# Design review: a nanobody against an ArnR1-like winged helix protein

A tryptophan flanked by glutamates gave this site its character, placing a broad aromatic ring on a strongly acidic helix. The target was an ArnR1-like winged helix-turn-helix domain-containing protein from Nitrososphaerota.

Target sequence: MALAKVSESDRKKIIWNFMEELWENYLNALENNLPTKFNLLDFFNFGTLKDGFTENDKLYVIKQYARESGYIKISGTEVSVTKKGLKEFQKDIHDWDINT

Starting nanobody: AVQLQASGGGFVQPGGSLRLSCAASGFTFSFAIMGWFRQAPGKEREFVSAISPRGDDPYYADSVKGRFTISRDNSKNTVYLQMNSLRAEDTATYYCARLNVLLGPSPTDPSNYDVWGQGTQVTVSS

Structure prediction before any mutation:
């Protein structure tokens, strides 16, 4: 069952978890000379995740974040890190950091 | 200010063990690849080990594989290097560092790291 509305605190957690996983996959792809475009669905377990959010909750938040920030590009099921996103990932402190 | 501080070095006999720690501050630690390098007097700094941001993908130089274990605790902003079965050739100053992927993607190239700790001395002698 999907949440009716995601709180701002929950939104930051969803963004944080996704961006952390995307970044790790991006760095792995660079190290191994693999494509840096990913299938968005590969980032989600089927069903409810340990964090209590459904896949649909996460997709809604992440697609909205992609449009708002410009750090990631989503086209259909394809996701990639933009040049703007690469610069953002290298900053010392990130907008999505749940500890700030 | 961005800081890395390595500690835990010391004097140990061959076959012994040490655990190094590197405390990080001033940046989002859980988004950084962290690495350990070492340098003996008169030699170039060499790659020892690196670890992915979440800790899922450790990397090791061939010379330490099977003997050293890298790990991290993102709740403590700390990366560790457990060194077992130490040998005389492991004697060096050990440095922790943060990878900047804009410099280059390879975790084994020290020129791709933009922040360096002070280092901690490890001496292995009979």
């Amino acid at each position: 069952m999907a949440l009716a509305k995601v709180s701002e605190s929950d939104r930051k957690k969803i963004i944080w978890n996704f961006m952390e996983e995307l970044w790790e996959n991006y760095l792995n792809a660079l190290e191994n000379n693999l494509p840096t475009k990913f299938n968005l669905l590969d980032f989600f377990n089927f069903g409810t995740l340990k964090d209590g959010f459904t896949e649909n909750d996460k997709l809604y938040v992440i697609k909205q974040y992609a449009r708002e920030s410009g750090y990631i590009k989503i086209s259909g099921t394809e996701v990639s890190v933009t040049k703007k996103g690469l610069k953002e990932f290298q900053k010392d402190i990130h907008d999505w950091d749940i500890n700030t | 200010a961005v800081q890395l501080q390595a500690s835990g070095g010391g004097f140990v006999q061959p076959g012994g063990s040490l655990r190094l720690s590197c405390a990080a501050s001033g940046f989002t630690f859980s988004f950084a690849i962290m690495g350990w390098f070492r340098q003996a007097p008169g030699k170039e700094r060499e790659f020892v080990s690196a670890i992915s941001p979440r800790g899922d993908d450790p990397y090791y130089a061939d010379s330490v594989k099977g003997r050293f274990t890298i790990s991290r605790d993102n709740s403590k902003n700390t990366v560790y290097l457990q060194m077992n079965s130490l040998r005389a050739e492991d004697t060096a100053t050990y440095y922790c560092a943060r990878l900047n992927v804009l410099l280059g993607p390879s975790p084994t190239d020290p020129s791709n790291y933009d922040v360096w700790g002070q280092g901690t001395q490890v001496t292995v002698s009979s």

That tryptophan was target W23, and the nearby glutamates included E20, E21 and E24. Numbering runs sequentially along each chain and follows no antibody scheme. Each trial made one or more swaps in the best design so far, always on the nanobody. All structures and binding outcomes here were computed, and none was measured.

## CDR1 and the start of CDR3

Trial 1 made T28H in CDR1. The starting design had no reliable modelled pose, so the threonine's partners were unknown. The variant was predicted to bind worse, and T28 stayed. It could not be placed reliably either, leaving no contacts to explain the drop.

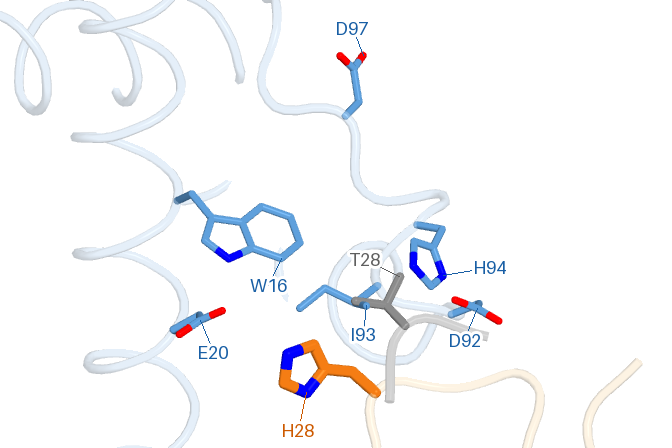
T28H near target W16, D92, H94 and D97, with the old side chain in gray, the new one in orange and target residues in blue. These views use one predicted model apiece and draw its polar contacts as dashes; some don't hold up in repeat predictions, and the text doesn't count them.

Trial 2 tried F31H in the same loop, again with no dependable contacts for the old residue. Predicted binding was worse, and F31 was retained. Histidine is smaller and more polar than phenylalanine, but without a settled pose the cause remained open.

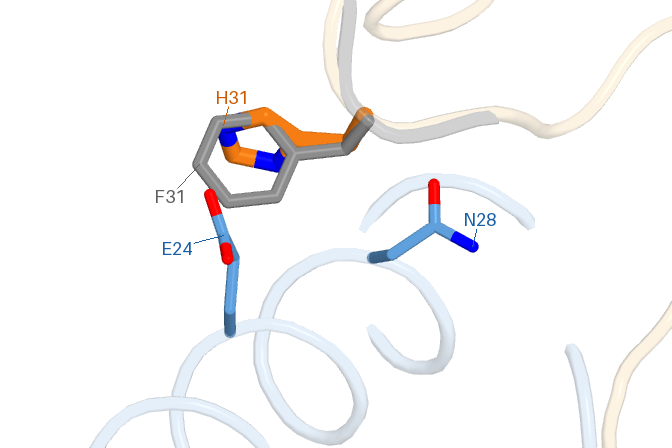
F31H beside target E24 and N28, with the old binder overlaid on the new pose.

Trial 3 moved to CDR3 with N100D, replacing an asparagine whose contacts were equally uncertain. The swap was predicted to bind worse and was dropped. The pose remained unresolved, so a penalty for adding negative charge against an acidic site was only a possibility.

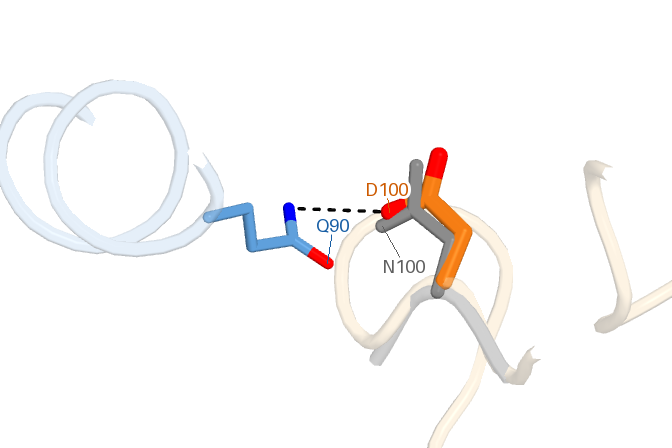
N100D beside target Q90, with the old binder overlaid on the new pose.

Trial 4 made L99H next door, at a leucine with no assignable partners. This design was predicted to bind far better and became the best design so far. The nanobody now had a defined pose, yet H99 only grazed target Q90. So little contact could hardly explain the gain, and the histidine may instead have changed how CDR3 sat.

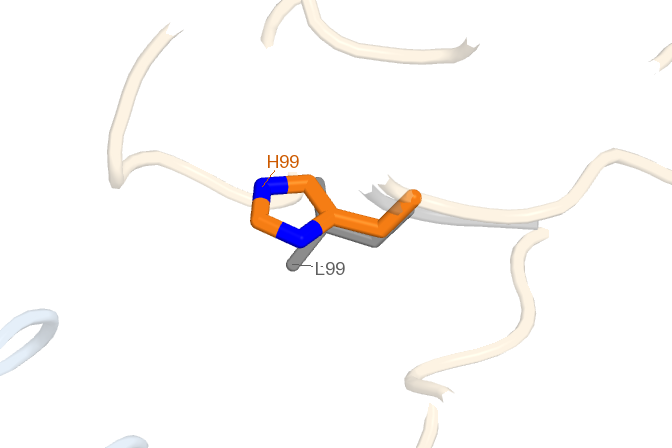
L99H, with no target residue close enough to be drawn.

## Along CDR3

Trial 5 introduced D109S at an aspartate that made no lasting contact with the target. Predicted binding was essentially unchanged, and D109 stayed. The serine found no steady partner either, suggesting that removing a charge mattered little away from the interface.

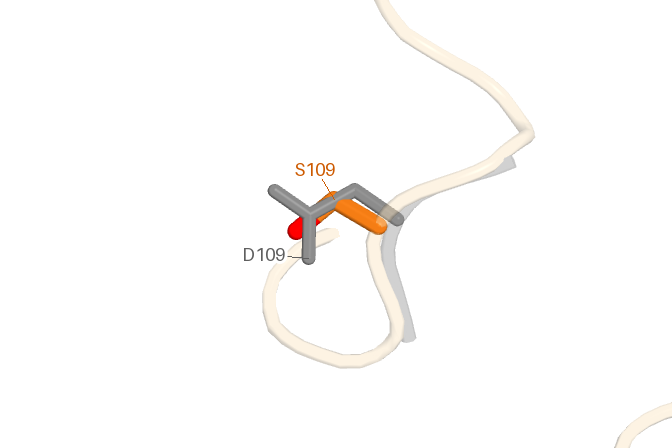
D109S, with no target residue within drawing range.

Trial 6 tested V101Y. The valine lay against target W23, L27 and Q90 and made a backbone hydrogen bond to Q90. With tyrosine, the nanobody was predicted to bind far worse, so V101 was kept. The pose became uncertain, probably because the large ring could not fit a space suited to a compact nonpolar side chain.

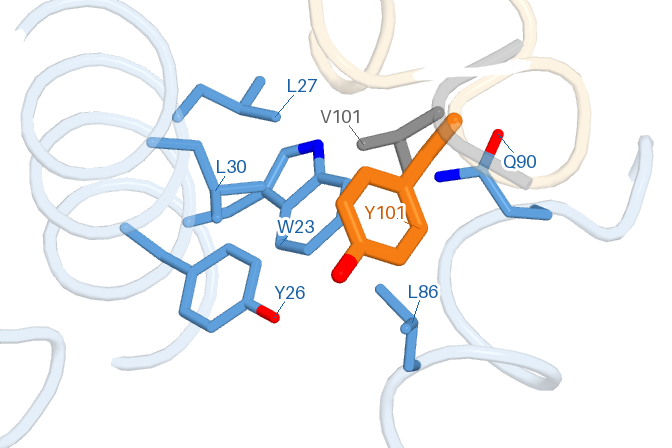
V101Y overlaid on the earlier pose, among target W23, Y26, L27, L30, L86 and Q90.

## CDR1 and the aromatic face

Trial 7 made I33V, shortening a CDR1 residue that rested on target L27. The variant was predicted to bind better, and V33 was carried forward with H99. Valine kept the L27 contact, so the partners alone did not explain the improvement. One carbon fewer may have allowed a more comfortable fit.

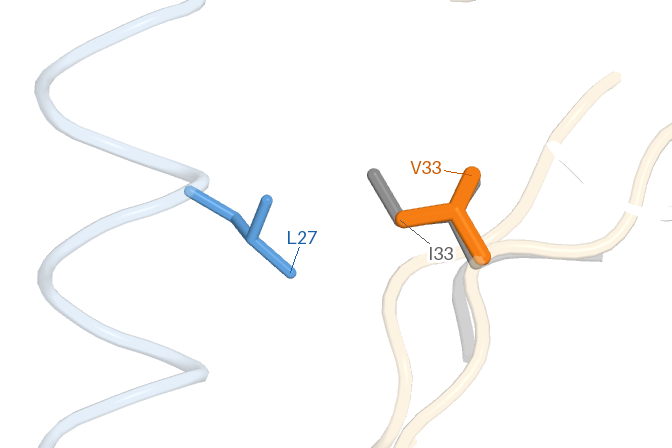
I33V beside target L27.

Trial 8 placed S30D where the serine lightly brushed target W16 and E20. Binding was predicted to be far worse, and the swap was discarded. No dependable pose remained. A likely cause was repulsion between the new carboxylate and target E20.

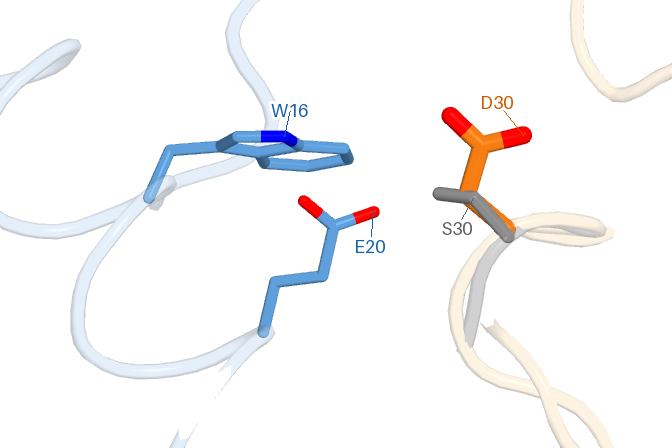
S30D overlaid on the earlier pose, near target W16 and E20.

Trial 9 made V33W at the valine lying on target L27. It was predicted to bind far worse, leaving V33 in place. The variant could not be positioned with confidence. Together with trial 7, this suggested tight space at binder position 33, where valine fitted best and tryptophan was too bulky.

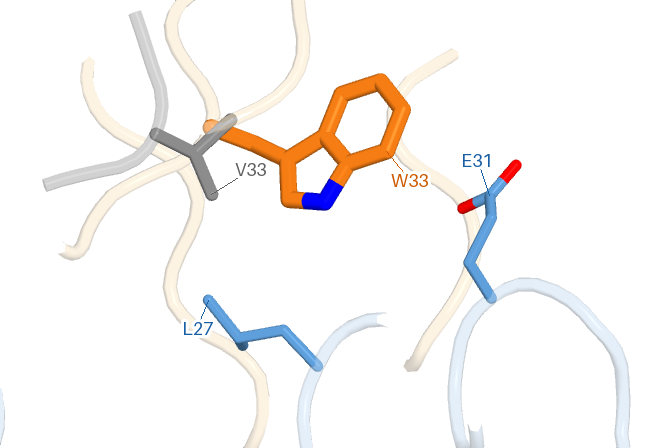
V33W near target L27 and E31.

Trial 10 tried F27I, replacing a CDR1 ring that leaned on target D92. The prediction was for far worse binding, and F27 stayed. The isoleucine variant lacked a reliable pose. The D92 contact seemed modest for so large an effect, so the ring may also have supported the shape of CDR1.

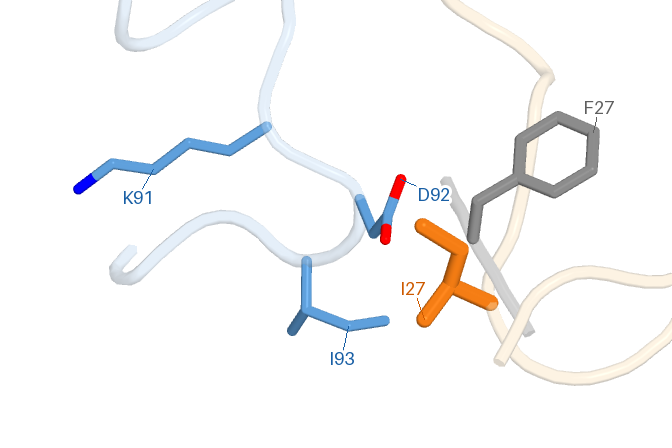
F27I overlaid on the earlier pose, near target K91, D92 and I93.

Trial 11 combined F31I+V101L. Binder F31 sat in a pocket formed by target W16, M19, E20, W23, F89, H94 and W96, with a backbone hydrogen bond to W23. Binder V101 touched target W23, L86 and Q90 and had its backbone bond to Q90. The pair was predicted to bind far worse, and neither swap was kept. The pose was no longer clear. Poorer filling of the pocket or crowding by the longer leucine could each have been responsible.

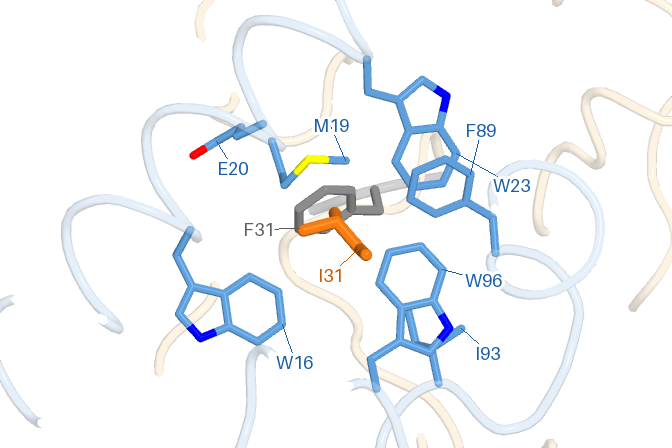
F31I among target W16, M19, E20, W23, F89, I93 and W96.

## CDR2, the glutamates and the flanking loops

Trial 12 made R54K in CDR2. The arginine lay along target E20 and E24, with a salt bridge to E21 and a backbone hydrogen bond to E24. The lysine variant was predicted to bind far worse, and R54 was retained. Its placement became uncertain despite the conserved charge, suggesting that arginine's reach and flat, hydrogen-bonding head group mattered.

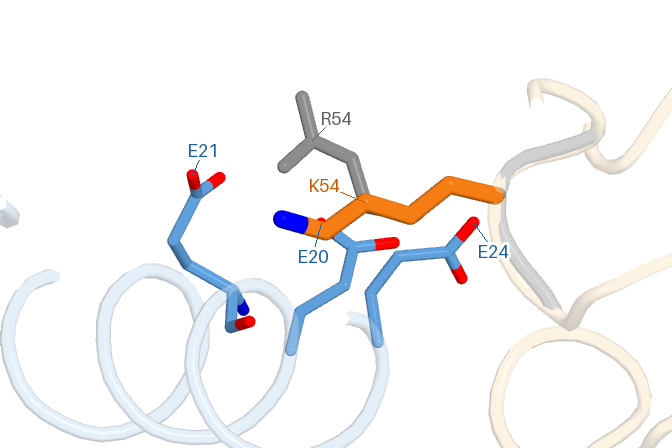
R54K overlaid on the earlier pose, beside target E20, E21 and E24.

Trial 13 paired G26S+D56M. Binder G26 in CDR1 skimmed target D92 and I93. Binder D56 in CDR2 touched target E24 and made a backbone hydrogen bond to it, bringing like charges close together. Predicted binding was better, and both swaps entered the best design so far.

S26 remained at the margin, while M56 kept the packing and backbone bond to E24. Binder S30 settled against target W16 and binder N100 against target Q90, although R54 lost its salt bridge to E21. Relief of charge repulsion was a plausible reason for the gain, but the trial did not separate the two swaps.

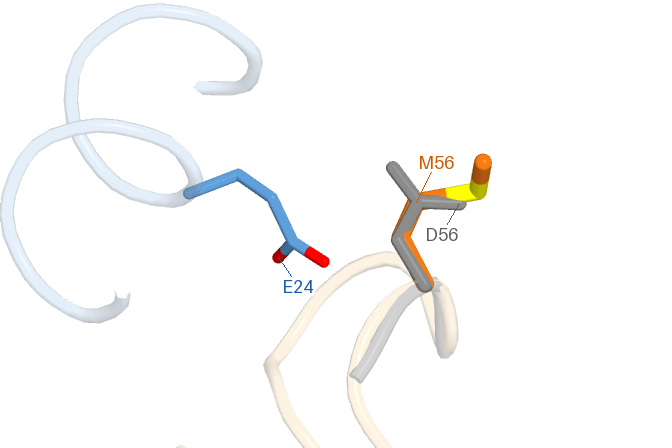
D56M beside target E24.

Trial 14 tested D57H. This CDR2 aspartate also sat near target E24, while touching and hydrogen-bonding to target N28. The variant was predicted to bind far worse, so D57 stayed. Histidine contacted E24 and N28 without the hydrogen bond, and R54 regained its bridge to E21. Across the interface, binder T28 lost its packing with target W16 and H94 and its backbone bond to D92. The swap may have tilted the nanobody, costing more than removing the charge repaid.

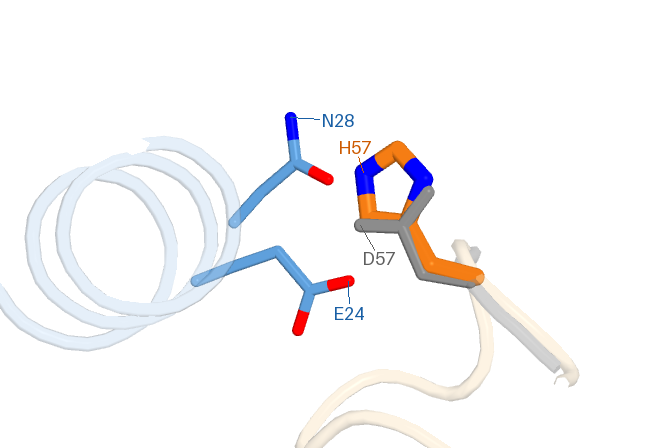
D57H beside target E24 and N28.

Trial 15 made P53H+N100H. The CDR2 proline rested on target W23 and L27, and the CDR3 asparagine on target Q90. Together the swaps were predicted to bind far worse, and both were dropped. No trustworthy pose emerged. Losing a rigid, nonpolar proline may have disturbed CDR2, though the second histidine could also have done the damage.

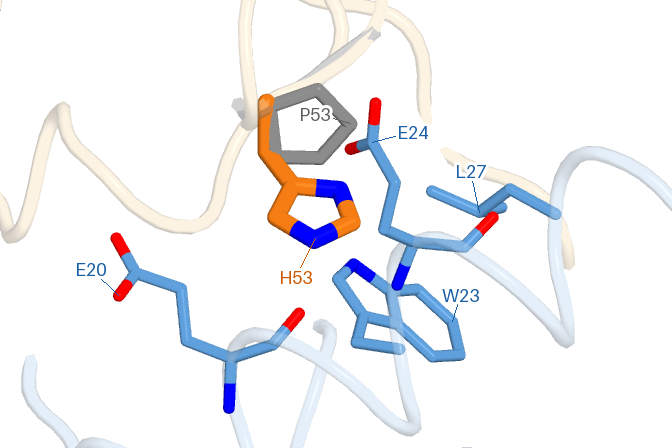
P53H overlaid on the earlier pose, near target E20, W23, E24 and L27.

## The aromatic pocket and the acidic rim

Trial 16 combined F31K+P107H. Binder F31 occupied the pocket lined by target W16, W23 and W96, while P107 in CDR3 touched target E31. Far worse binding was predicted, and neither swap was carried forward. The complex lost its defined arrangement. Burying a lysine charge in a largely nonpolar pocket was a likely cost, but its share could not be separated from that of P107H.

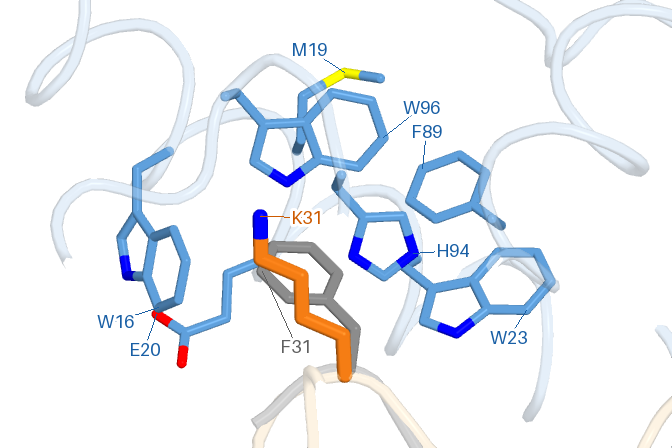
F31K overlaid on the earlier pose, among target W16, M19, W23, F89, H94 and W96.

Trial 17 tried S26G+F31L, changing the serine that grazed target D92 and I93 along with the phenylalanine in the pocket. This design was predicted to bind worse, so S26 and F31 remained. G26 only brushed D92. L31 held on to target W16, E20, W23, H94 and W96 and the backbone bond, but no longer reached M19 or F89. The packing of binder S30 on W16 and N100 on Q90 also disappeared. Leucine probably underfilled the pocket, although the return to glycine may have contributed.

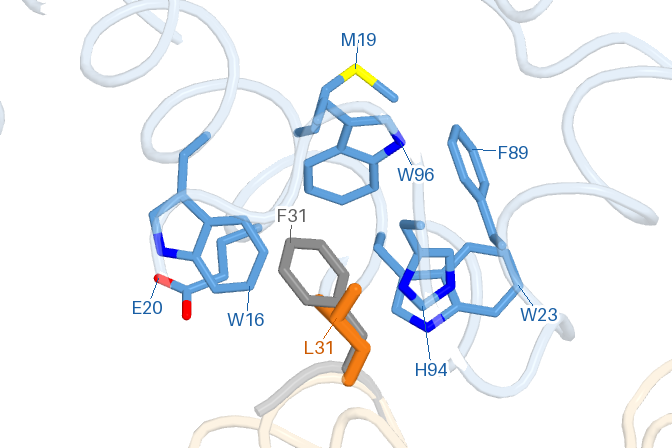
F31L among target W16, M19, E20, W23, F89, H94 and W96.

Trial 18 made M56R, where the methionine lay against target E24 and made a backbone hydrogen bond to it. The variant was predicted to bind better, and the swap was kept. Arginine preserved those interactions and added a salt bridge to target E21, while binder S30 stopped packing against W16 and V101 against Q90. The new charge pair probably outweighed those losses, consistent with a preference at this position running from acidic through neutral to basic.

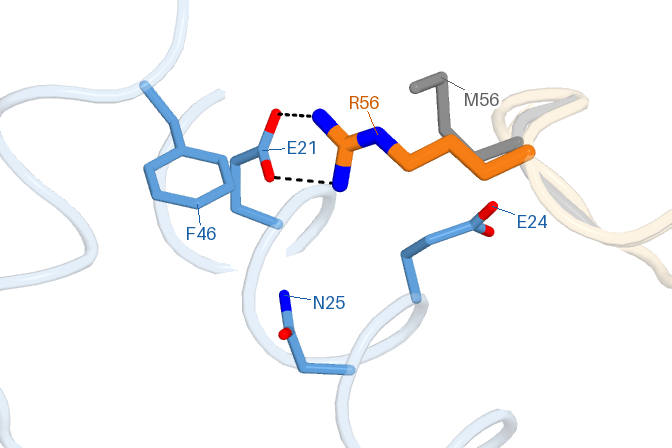
M56R near target E21, E24, N25 and F46.

## The whole interface

The best design overall came from trial 18. It carried G26S+I33V+D56R+L99H relative to the start, was predicted to bind far better, and had a confidently modelled interface.

Final nanobody: AVQLQASGGGFVQPGGSLRLSCAASSFTFSFAVMGWFRQAPGKEREFVSAISPRGRDPYYADSVKGRFTISRDNSKNTVYLQMNSLRAEDTATYYCARHNVLLGPSPTDPSNYDVWGQGTQVTVSS

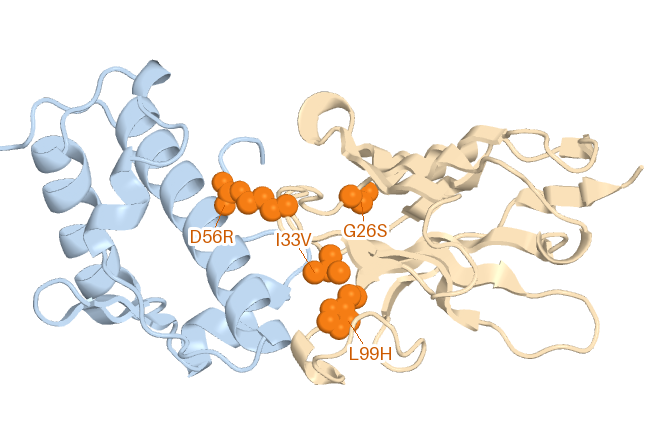
The final complex, with the target in pale blue, the binder in pale orange and side chains that differ from the start as orange spheres.

In CDR1, the predictions favored phenylalanine at binder position 31, reaching past the target's tryptophans to M19 and F89. Every design that replaced it fared worse, though most carried a second swap. Binder F27 rested on target D92, and T28 hydrogen-bonded to D92 and D97. Binder R98, which was never varied, added a salt bridge to D92.

Against target W23 and L27, the predictions favored compact nonpolar side chains, supplied by binder V33, P53 and V101. At the base of CDR3, histidine was much preferred to leucine at position 99, for reasons the contacts did not reveal. The glutamates were best matched by arginines, with binder R54 bridging to target E20 and R56 to E21 in the final model. Binder D57, hydrogen-bonded to target N28, was favored over histidine despite its charge.

The changes to avoid, on these predictions, were large rings at binder positions 33 and 101, an acid at 30, lysine at 54, and loss of the phenylalanine at 27 or 31. The favored binder filled the aromatic pocket, kept the neighboring nonpolar contacts small, and met the acidic rim with arginine.